# Nanobody substitutions at an interface with ProP effector

The target is the ProP effector from Niveibacterium.

Target sequence: MFRAWQPLAIGVDKQLIALHPEFPVKALKTALLIHTRSLPYYRNMAKATQRFALDGSIAGEVTDQQRKYASEQIGEIQRKRAEARRAAEEAEKARKAEELRQQKLQLLVSKFGGDKT

Starting nanobody, numbered sequentially along the chain: QLQLVESGGGLVQAGGSMRLSCAASGSIIDYLMGWHRQAPGKQRELVAAIIDDLTNYDDSVKGRFTISRDNTKNTVYLQMNSLKVEDTAVYYCARDPPLIGPPEYWGQGTQVTVSS

The two are predicted to dock like this:
């Protein structure tokens, strides 16, 4: 769709809408929102100085504040992914420990049998 | 030169509610407007964003926070319910270039402090 993850020029949304009148405007806007907030896009934004038009020509700049913001978003995405991985690992460990505990309890119950009055 | 001014912050008890406002000096129509927050020692994180009838939220605030806008007043709101101590942060309003990030304009921020 978009070539590489180059920072896009301001106004590219209007260019895309004009070029693709057959597509719903909401779908084009949604695609741009998803694309420009993705990890690959932020990685390129954090290193870039220039924005590019659809034809590949240079059209505008990336500011220091925008590069810093992109770097911050990369960090937040990676932090959240690491937290989710750790939470999933801890949940799996807990599930396996409970399975084992239940297996041991079932074996003990079967070995000693029922209630004694 | 667009100016964004946040208001509505302050001290609130855990479980309470608070509404933030962001008044823009120009149009917010066709722009993605967002609320970010920055807790001490952390990076800014996007909390909620709105463009047209589309909204999106960070998972940590889904179901508790609602972003809305009033285009006639050029104002964006953040309704925060069921507040937690971890919601304590400086909250910033931002406006992106049309559909294209990152944000171009930022407010000065408003402090939200949630006490236990």
């Amino acid at each position: 769709m978009f070539r590489a993850w180059q920072p896009l020029a301001i106004g590219v949304d209007k260019q895309l809408i004009a070029l693709h009148p057959e597509f719903p405007v909401k779908a084009l806007k949604t695609a741009l929102l998803i694309h420009t907030r993705s990890l690959p896009y932020y990685r390129n934004m954090a290193k870039a100085t220039q924005r590019f038009a659809l034809d590949g020509s240079i059209a505008g700049e990336v500011t220091d504040q925008q590069r810093k913001y992109a770097s911050e978003q990369i960090g937040e995405i990676q932090r959240k992914r690491a937290e989710a991985r750790r939470a999933a690992e801890e949940a799996e460990k807990a599930r396996k420990a409970e399975e084992l505990r239940q297996q041991k309890l079932q074996l003990l119950v079967s070995k000693f049998g029922g209630d004694k009055t | 030169q667009l100016q964004l001014v946040e208001s509505g912050g302050g001290l609130v008890q855990a479980g309470g509610s608070m509404r933030l406002s962001c008044a823009a000096s120009g149009s917010i129509i066709d722009y993605l407007m967002g609320w970010h927050r920055q807790a001490p020692g952390k990076q800014r994180e996007l909390v909620a964003a709105i463009i047209d009838d589309l909204t999106n939220y960070d998972d940590s605030v889904k179901g508790r926070f609602t972003i809305s806008r009033d285009n006639t007043k050029n104002t964006v709101y953040l309704q925060m319910n069921s507040l937690k101590v971890e919601d304590t942060a400086v909250y910033y309003c931002a406006r992106d270039p049309p559909l294209i990030g990152p944000p171009e304009y930022w407010g000065q921020g408003t402090q939200v402090t949630v006490s236990s």

All structures and binding verdicts here are computed, and none has been checked by experiment.

## The CDR2 acids and the CDR3 loop

Let's talk about D53H with D96N. The pair is predicted to hurt binding badly. In the starting baseline, the binder's D53 in CDR2 forms a salt bridge with target K26, and its D96 in CDR3 forms another with target R37. Both negative charges disappear, and the variant cannot be placed reliably on the target. Lost charge pairing is a likely cause, though this round cannot say which substitution matters more.

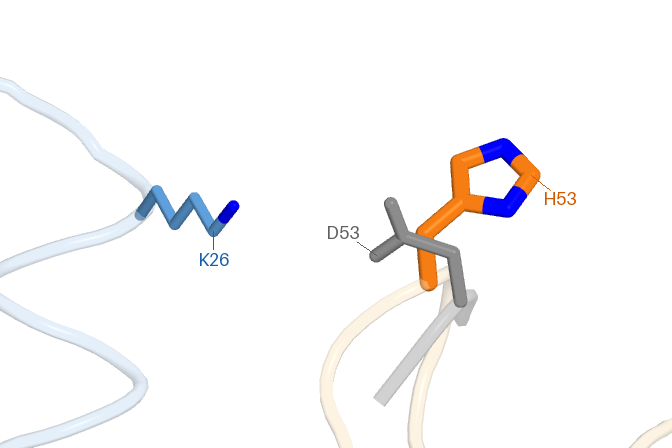
D53H beside target K26, with the old side chain in gray, the new one in orange and the target residue in blue. The close-ups each come from a single predicted structure, whose polar contacts are dashed; only those that persist from model to model count as bonds in the text.

Against the baseline, the P103N variant loses heavily on predicted affinity. CDR3's P103 rests against target Y69, while the asparagine version has no dependable binding mode. Proline both stiffens a loop and stacks well on aromatic rings, and a flexible, polar asparagine probably does neither job as well.

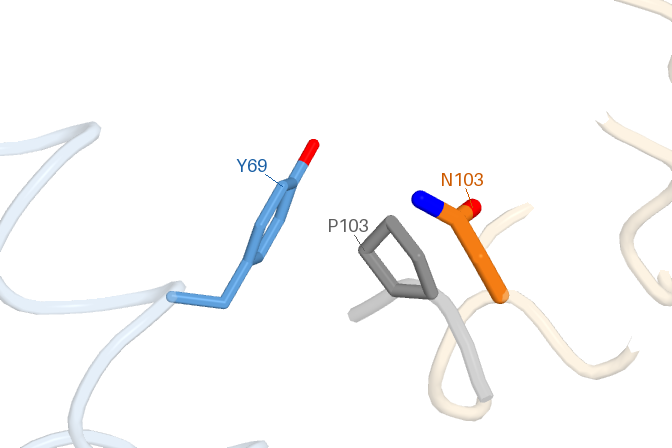
P103N next to target Y69.

Next is I51V with D58E, and the computed verdict is an improved binder. In CDR2, the shorter valine gives up most of the contact I51 has with target L33. Glutamate at binder position 58 keeps the salt bridge to target K80 and also packs against that lysine, plausibly thanks to its extra methylene. Neither substitution is tested alone, and both go into the new baseline.

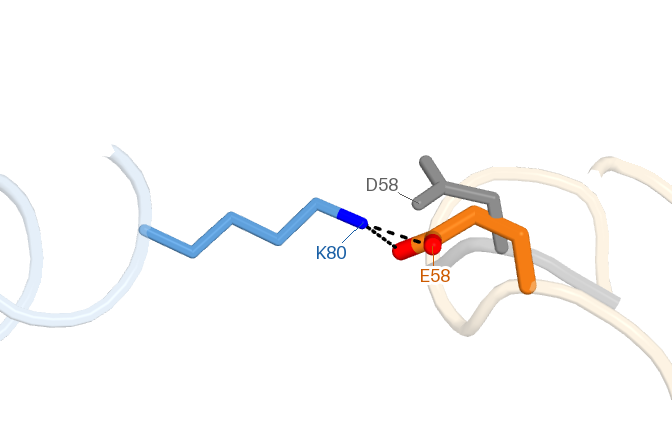
D58E with target K80.

The P97Y plus P103I variant is expected to bind much worse. These binder prolines sit against target I10 and Y69, respectively, and without them no convincing complex emerges. Both replacements offer nonpolar surface, which suggests that this stretch of CDR3 also needs a particular shape.

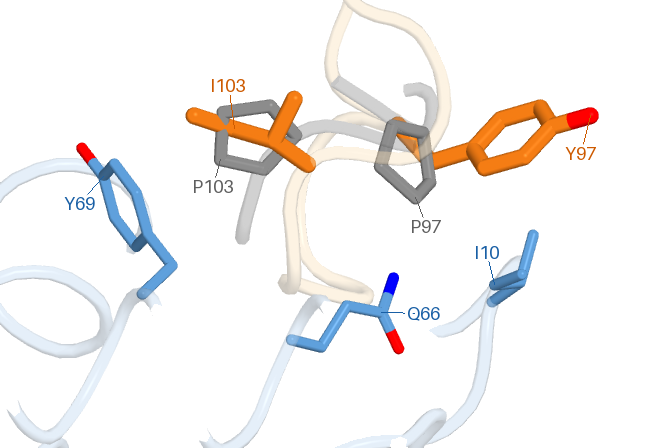
P97Y and P103I laid onto the baseline's pose, with target I10, Q66 and Y69.

In the G101Y variant, modelled recognition of the target is far poorer. The binder's G101 hydrogen-bonds through its backbone to target R51, but the tyrosine variant's placement is too uncertain to assign contacts. A close backbone approach may leave no room for a large side chain, or the turn may need angles that glycine adopts most easily.

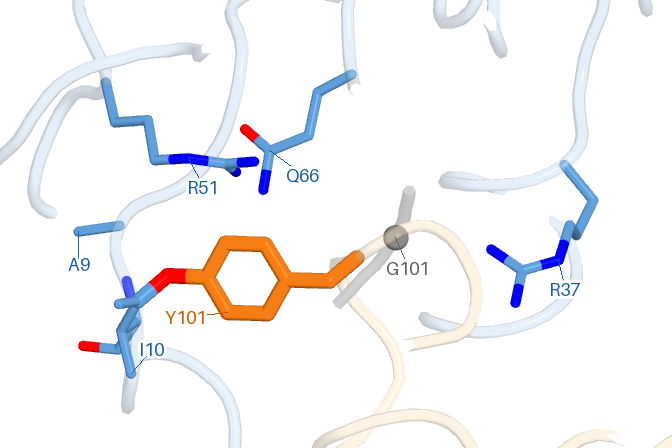
G101Y among target A9, I10, R37, R51 and Q66.

P97R: a worse binder, by prediction. Arginine keeps the proline's contact with target I10 but brings a positive charge near target R51. The binder loop also adjusts: L99 moves its backbone hydrogen bond from target R37 to T36, and I100 gains packing with target A9 and a backbone bond to target Y41. Repulsion and the loss of proline's rigidity may outweigh those additions.

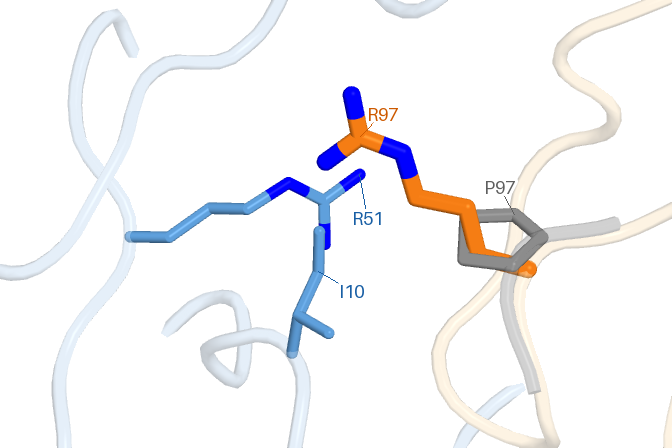
P97R near target I10 and R51.

## The CDR3 tip and the target's basic side chains

Now let's talk about I100M, which is predicted to hurt binding. The baseline's I100 nestles against target L32 and T36. Methionine keeps L32 but trades T36 for target L8, and the backbone bond from binder L99 again shifts from target R37 to T36. A long, flexible chain probably fits this spot less snugly than isoleucine does.

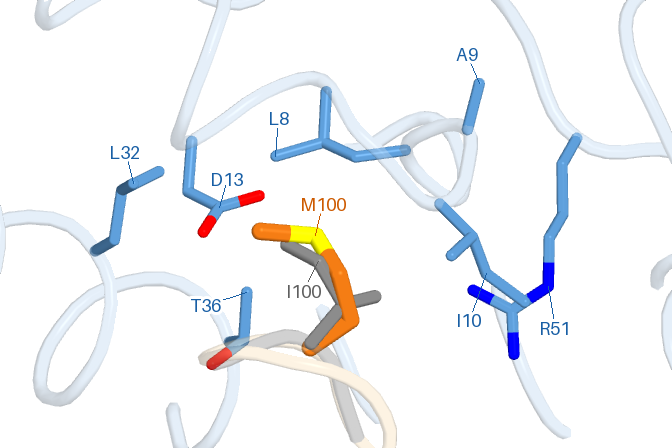
I100M surrounded by target L8, A9, I10, D13, L32, T36 and R51.

Compared with the baseline, I100L loses by a wide margin on computed affinity. In place of isoleucine's packing with target L32 and T36, there is no trustworthy arrangement to inspect. The two residues are isomers, so shape is the likely issue. Isoleucine branches right beside the backbone, a feature that both leucine and methionine lack.

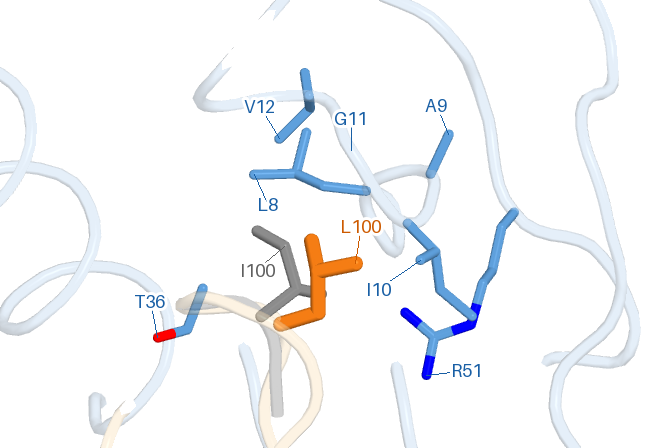
I100L with target L8, A9, I10, G11, V12, T36 and R51.

For D52N with D53K, the predicted verdict is a severely impaired binder. The two CDR2 aspartates pair with target K29 and K26, respectively. This round neutralizes one and reverses the other, leaving the binding mode unresolved. A patch of lysines probably favors an acidic partner, although the blame cannot be divided between the substitutions.

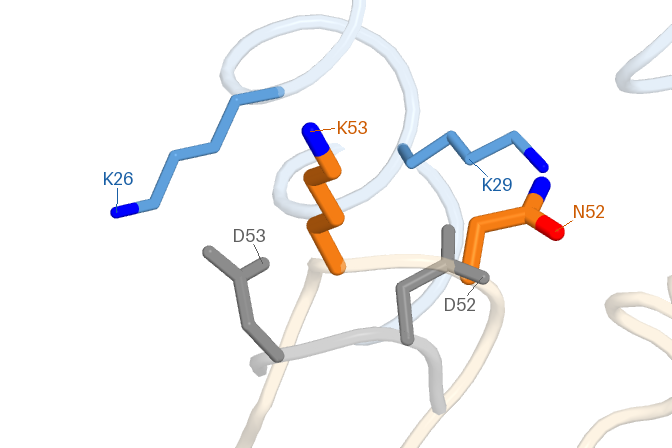
D52N and D53K with target K26 and K29.

The G101R variant probably binds much worse, going by the prediction. Glycine's backbone bond to target R51 gives way to a complex that cannot be modelled with confidence. Repulsion between arginines could contribute, but neutral tyrosine fares badly too, so crowding or backbone strain is the simpler inference.

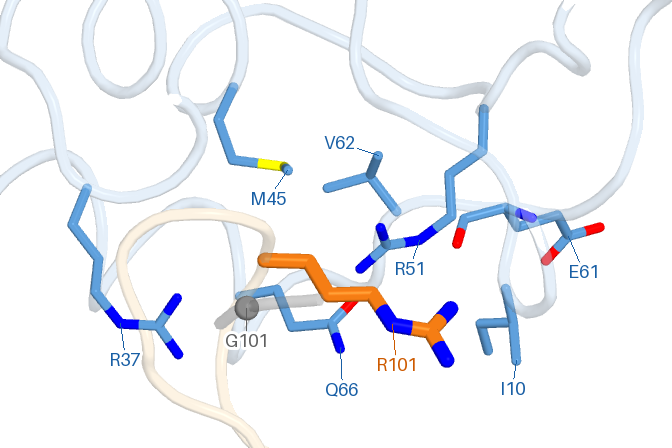
G101R laid onto the baseline's pose, among target residues including I10, R37, M45, R51 and Q66.

## The CDR3 prolines and the contact with target K80

With E58W and P102T together, predicted recognition of the target is poorer. In the baseline, binder E58 pairs with target K80, while binder P102 lies against target M45, Q66 and Y69 and makes a backbone hydrogen bond to Q66. The variant docks differently, with W58 on target F112 and T102 just grazing target K111. Removing a charge pair and a well-packed proline together seems to undermine the original arrangement.

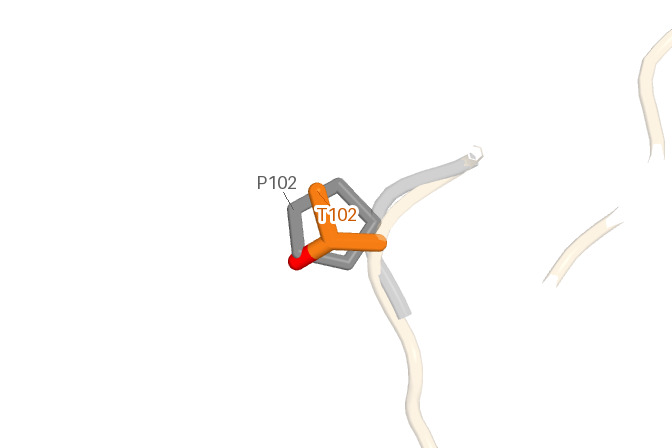
P102T with the old binder laid onto the new pose, where no target residue is near enough to draw.

P97L: a weaker predicted binder. Leucine packs against target I10 just as proline does, so the contacts don't explain the drop. Since an uncharged replacement also loses ground, proline's restraint on the backbone may be what counts.

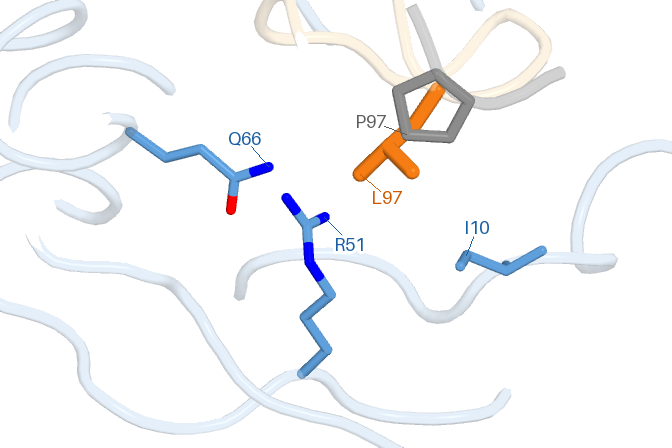
P97L beside target I10, R51 and Q66.

Let's look at E58D with E104L, a pair that hurts modelled binding. Back as aspartate, binder residue 58 keeps its salt bridge to target K80 but loses the packing. CDR3 residue 104 only brushes target Q65 and Q66, before and after. Elsewhere, framework R44 loses its salt bridge to target E72, and binder L99 its backbone bond to target R37. The result fits a preference for glutamate at 58, but E104L could also be responsible.

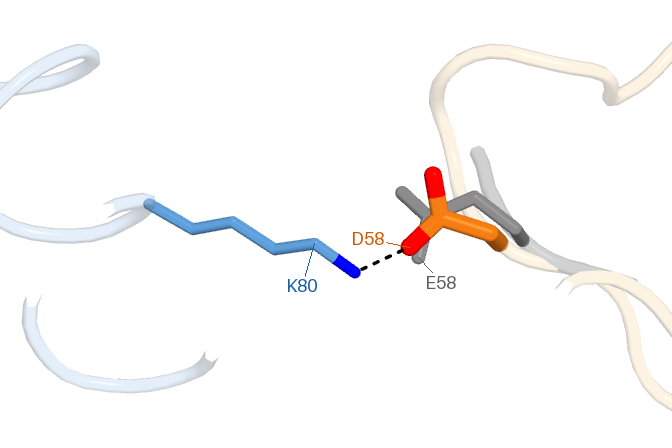
E58D next to target K80.

Against the baseline, P102A with P103E loses badly on expected affinity. The binder's P102 covers target M45, Q66 and Y69, and P103 also leans on Y69. The variant sits in another orientation, where neither new residue holds a consistent contact. Small alanine and charged glutamate presumably cannot reproduce the stiff, nonpolar surface of two consecutive prolines.

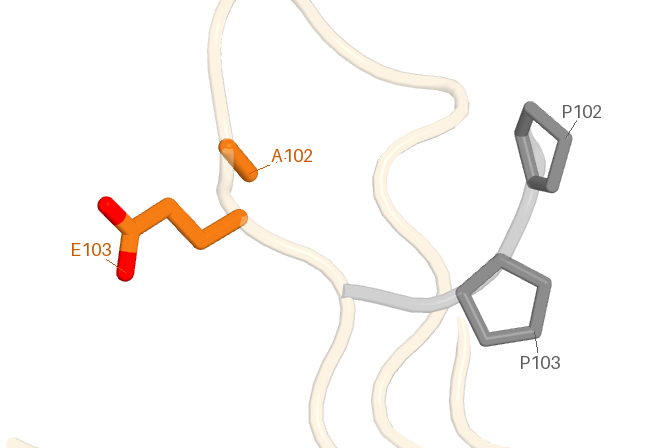
P102A and P103E with the old binder laid onto the new pose, and no target residue within drawing range.

## CDR3 around target I10, D13 and L33

For L99M, the computed verdict is a roughly equivalent binder, and the baseline keeps leucine. Both side chains lie against target D13, K29 and L33, so this site appears to accept more than one nonpolar shape. The backbone hydrogen bond to target R37 goes missing at little apparent cost.

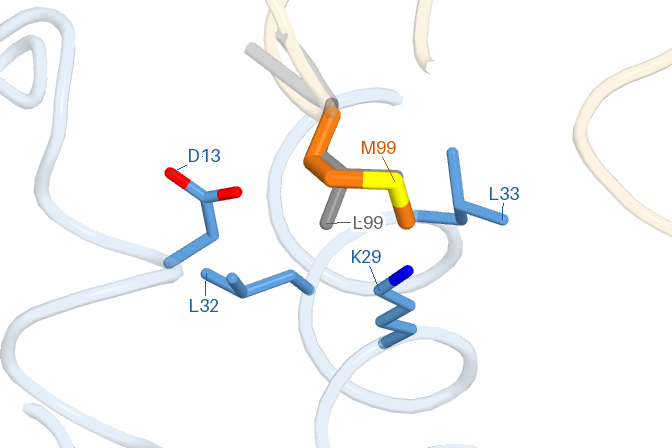
L99M among target D13, K29, L32 and L33.

The P97F variant is expected to bind the target far worse. The binder's P97 rests on target I10, whereas the phenylalanine version has no reliable placement. Arginine and leucine already lose ground at this position, so the aromatic ring may add a problem of bulk to the loss of proline's backbone restraint.

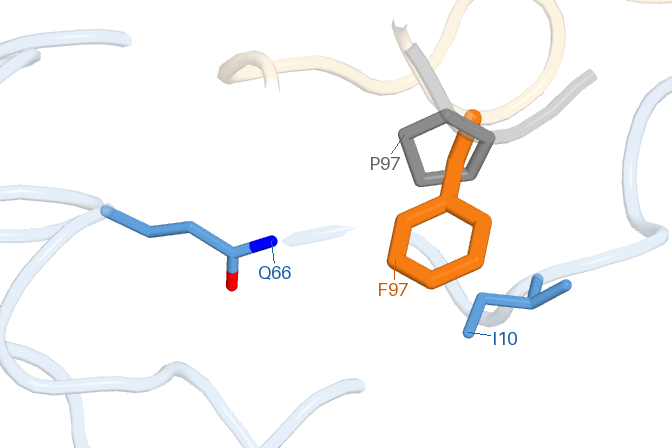
P97F beside target I10 and Q66.

In the L99I variant, predicted recognition of the target is better, and it becomes the baseline. Isoleucine retains leucine's contacts with target D13, K29 and L33, along with the backbone bond to target R37, and adds packing against target L32. Binder V51 also settles against target L33. Moving the branch toward the backbone seems to improve the fit to this helical surface.

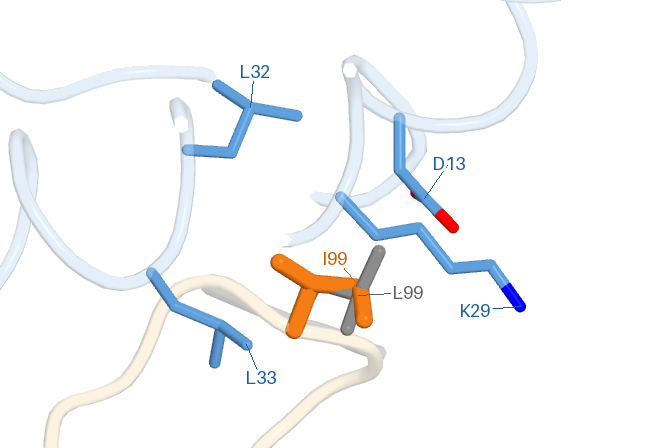
L99I among target D13, K29, L32 and L33.

P98K: a better binder, by computation, and the substitution is kept. This CDR3 proline only skims target I10, D13 and K14, while lysine packs against I10, presumably through the nonpolar part of its chain. No salt bridge to target D13 appears, so there is little reason to credit the charge. Nearby, binder I100 trades packing with target I10 for target V12 and L32, and binder E104 gains a backbone hydrogen bond to target Q65. Binder V51 loses its packing with target L33, and binder I99 its backbone bond to target R37. Freeing the backbone here may let the loop settle more comfortably overall.

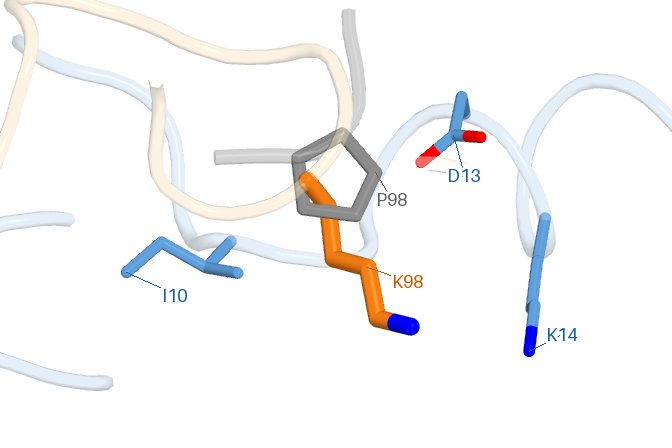
P98K near target I10, D13 and K14.

## The interface as a whole

The best design of the series carries I51V, D58E, P98K and L99I. It is predicted to bind far better than the starting nanobody, with moderate confidence in the modelled interface.

Final sequence: QLQLVESGGGLVQAGGSMRLSCAASGSIIDYLMGWHRQAPGKQRELVAAIVDDLTNYEDSVKGRFTISRDNTKNTVYLQMNSLKVEDTAVYYCARDPKIIGPPEYWGQGTQVTVSS

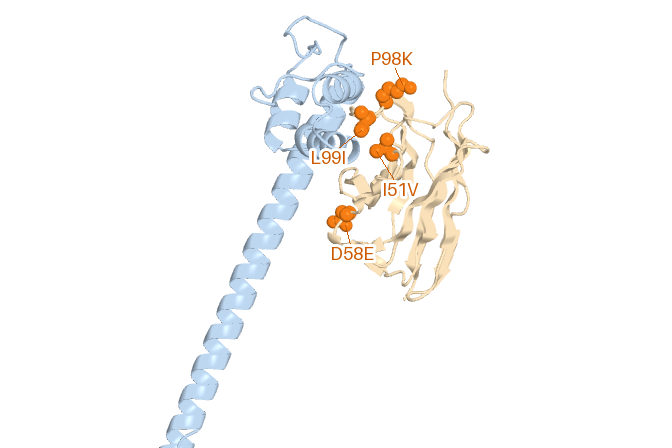
The whole final complex, with the target in pale blue, the binder in pale orange and the side chains that differ from the start as orange spheres.

The predictions favor a binder whose CDR3 holds a particular shape. That means proline at 97 against target I10, glycine at 101 with its backbone bonded to target R51, and prolines at 102 and 103 over the patch formed by target M45, Q66 and Y69. Position 98 is the exception among the prolines, since lysine does better there. Isoleucine is the preferred residue at both 99 and 100, facing target L33 and L32, but the two sites differ in tolerance: 99 also accepts leucine or methionine, while either one costs predicted affinity at 100.

Around that loop, the models favor acidic side chains opposite the target's basic ones, with binder D52 at target K29, D96 at target R37 and E58 at target K80. Binder D53 is also worth keeping, although its early salt bridge to target K26 is absent from the final model, where binder L54 lies against that lysine. All the evidence on these acids comes from paired substitutions. The framework contributes too, with H36 and W106 on target Y69 and R44 paired with target E72, though no round varies those positions.

The substitutions to avoid, by these predictions, are those that neutralize or reverse the acids, put a large side chain at 97 or 101, reshape I100, or break up the P102 and P103 pair.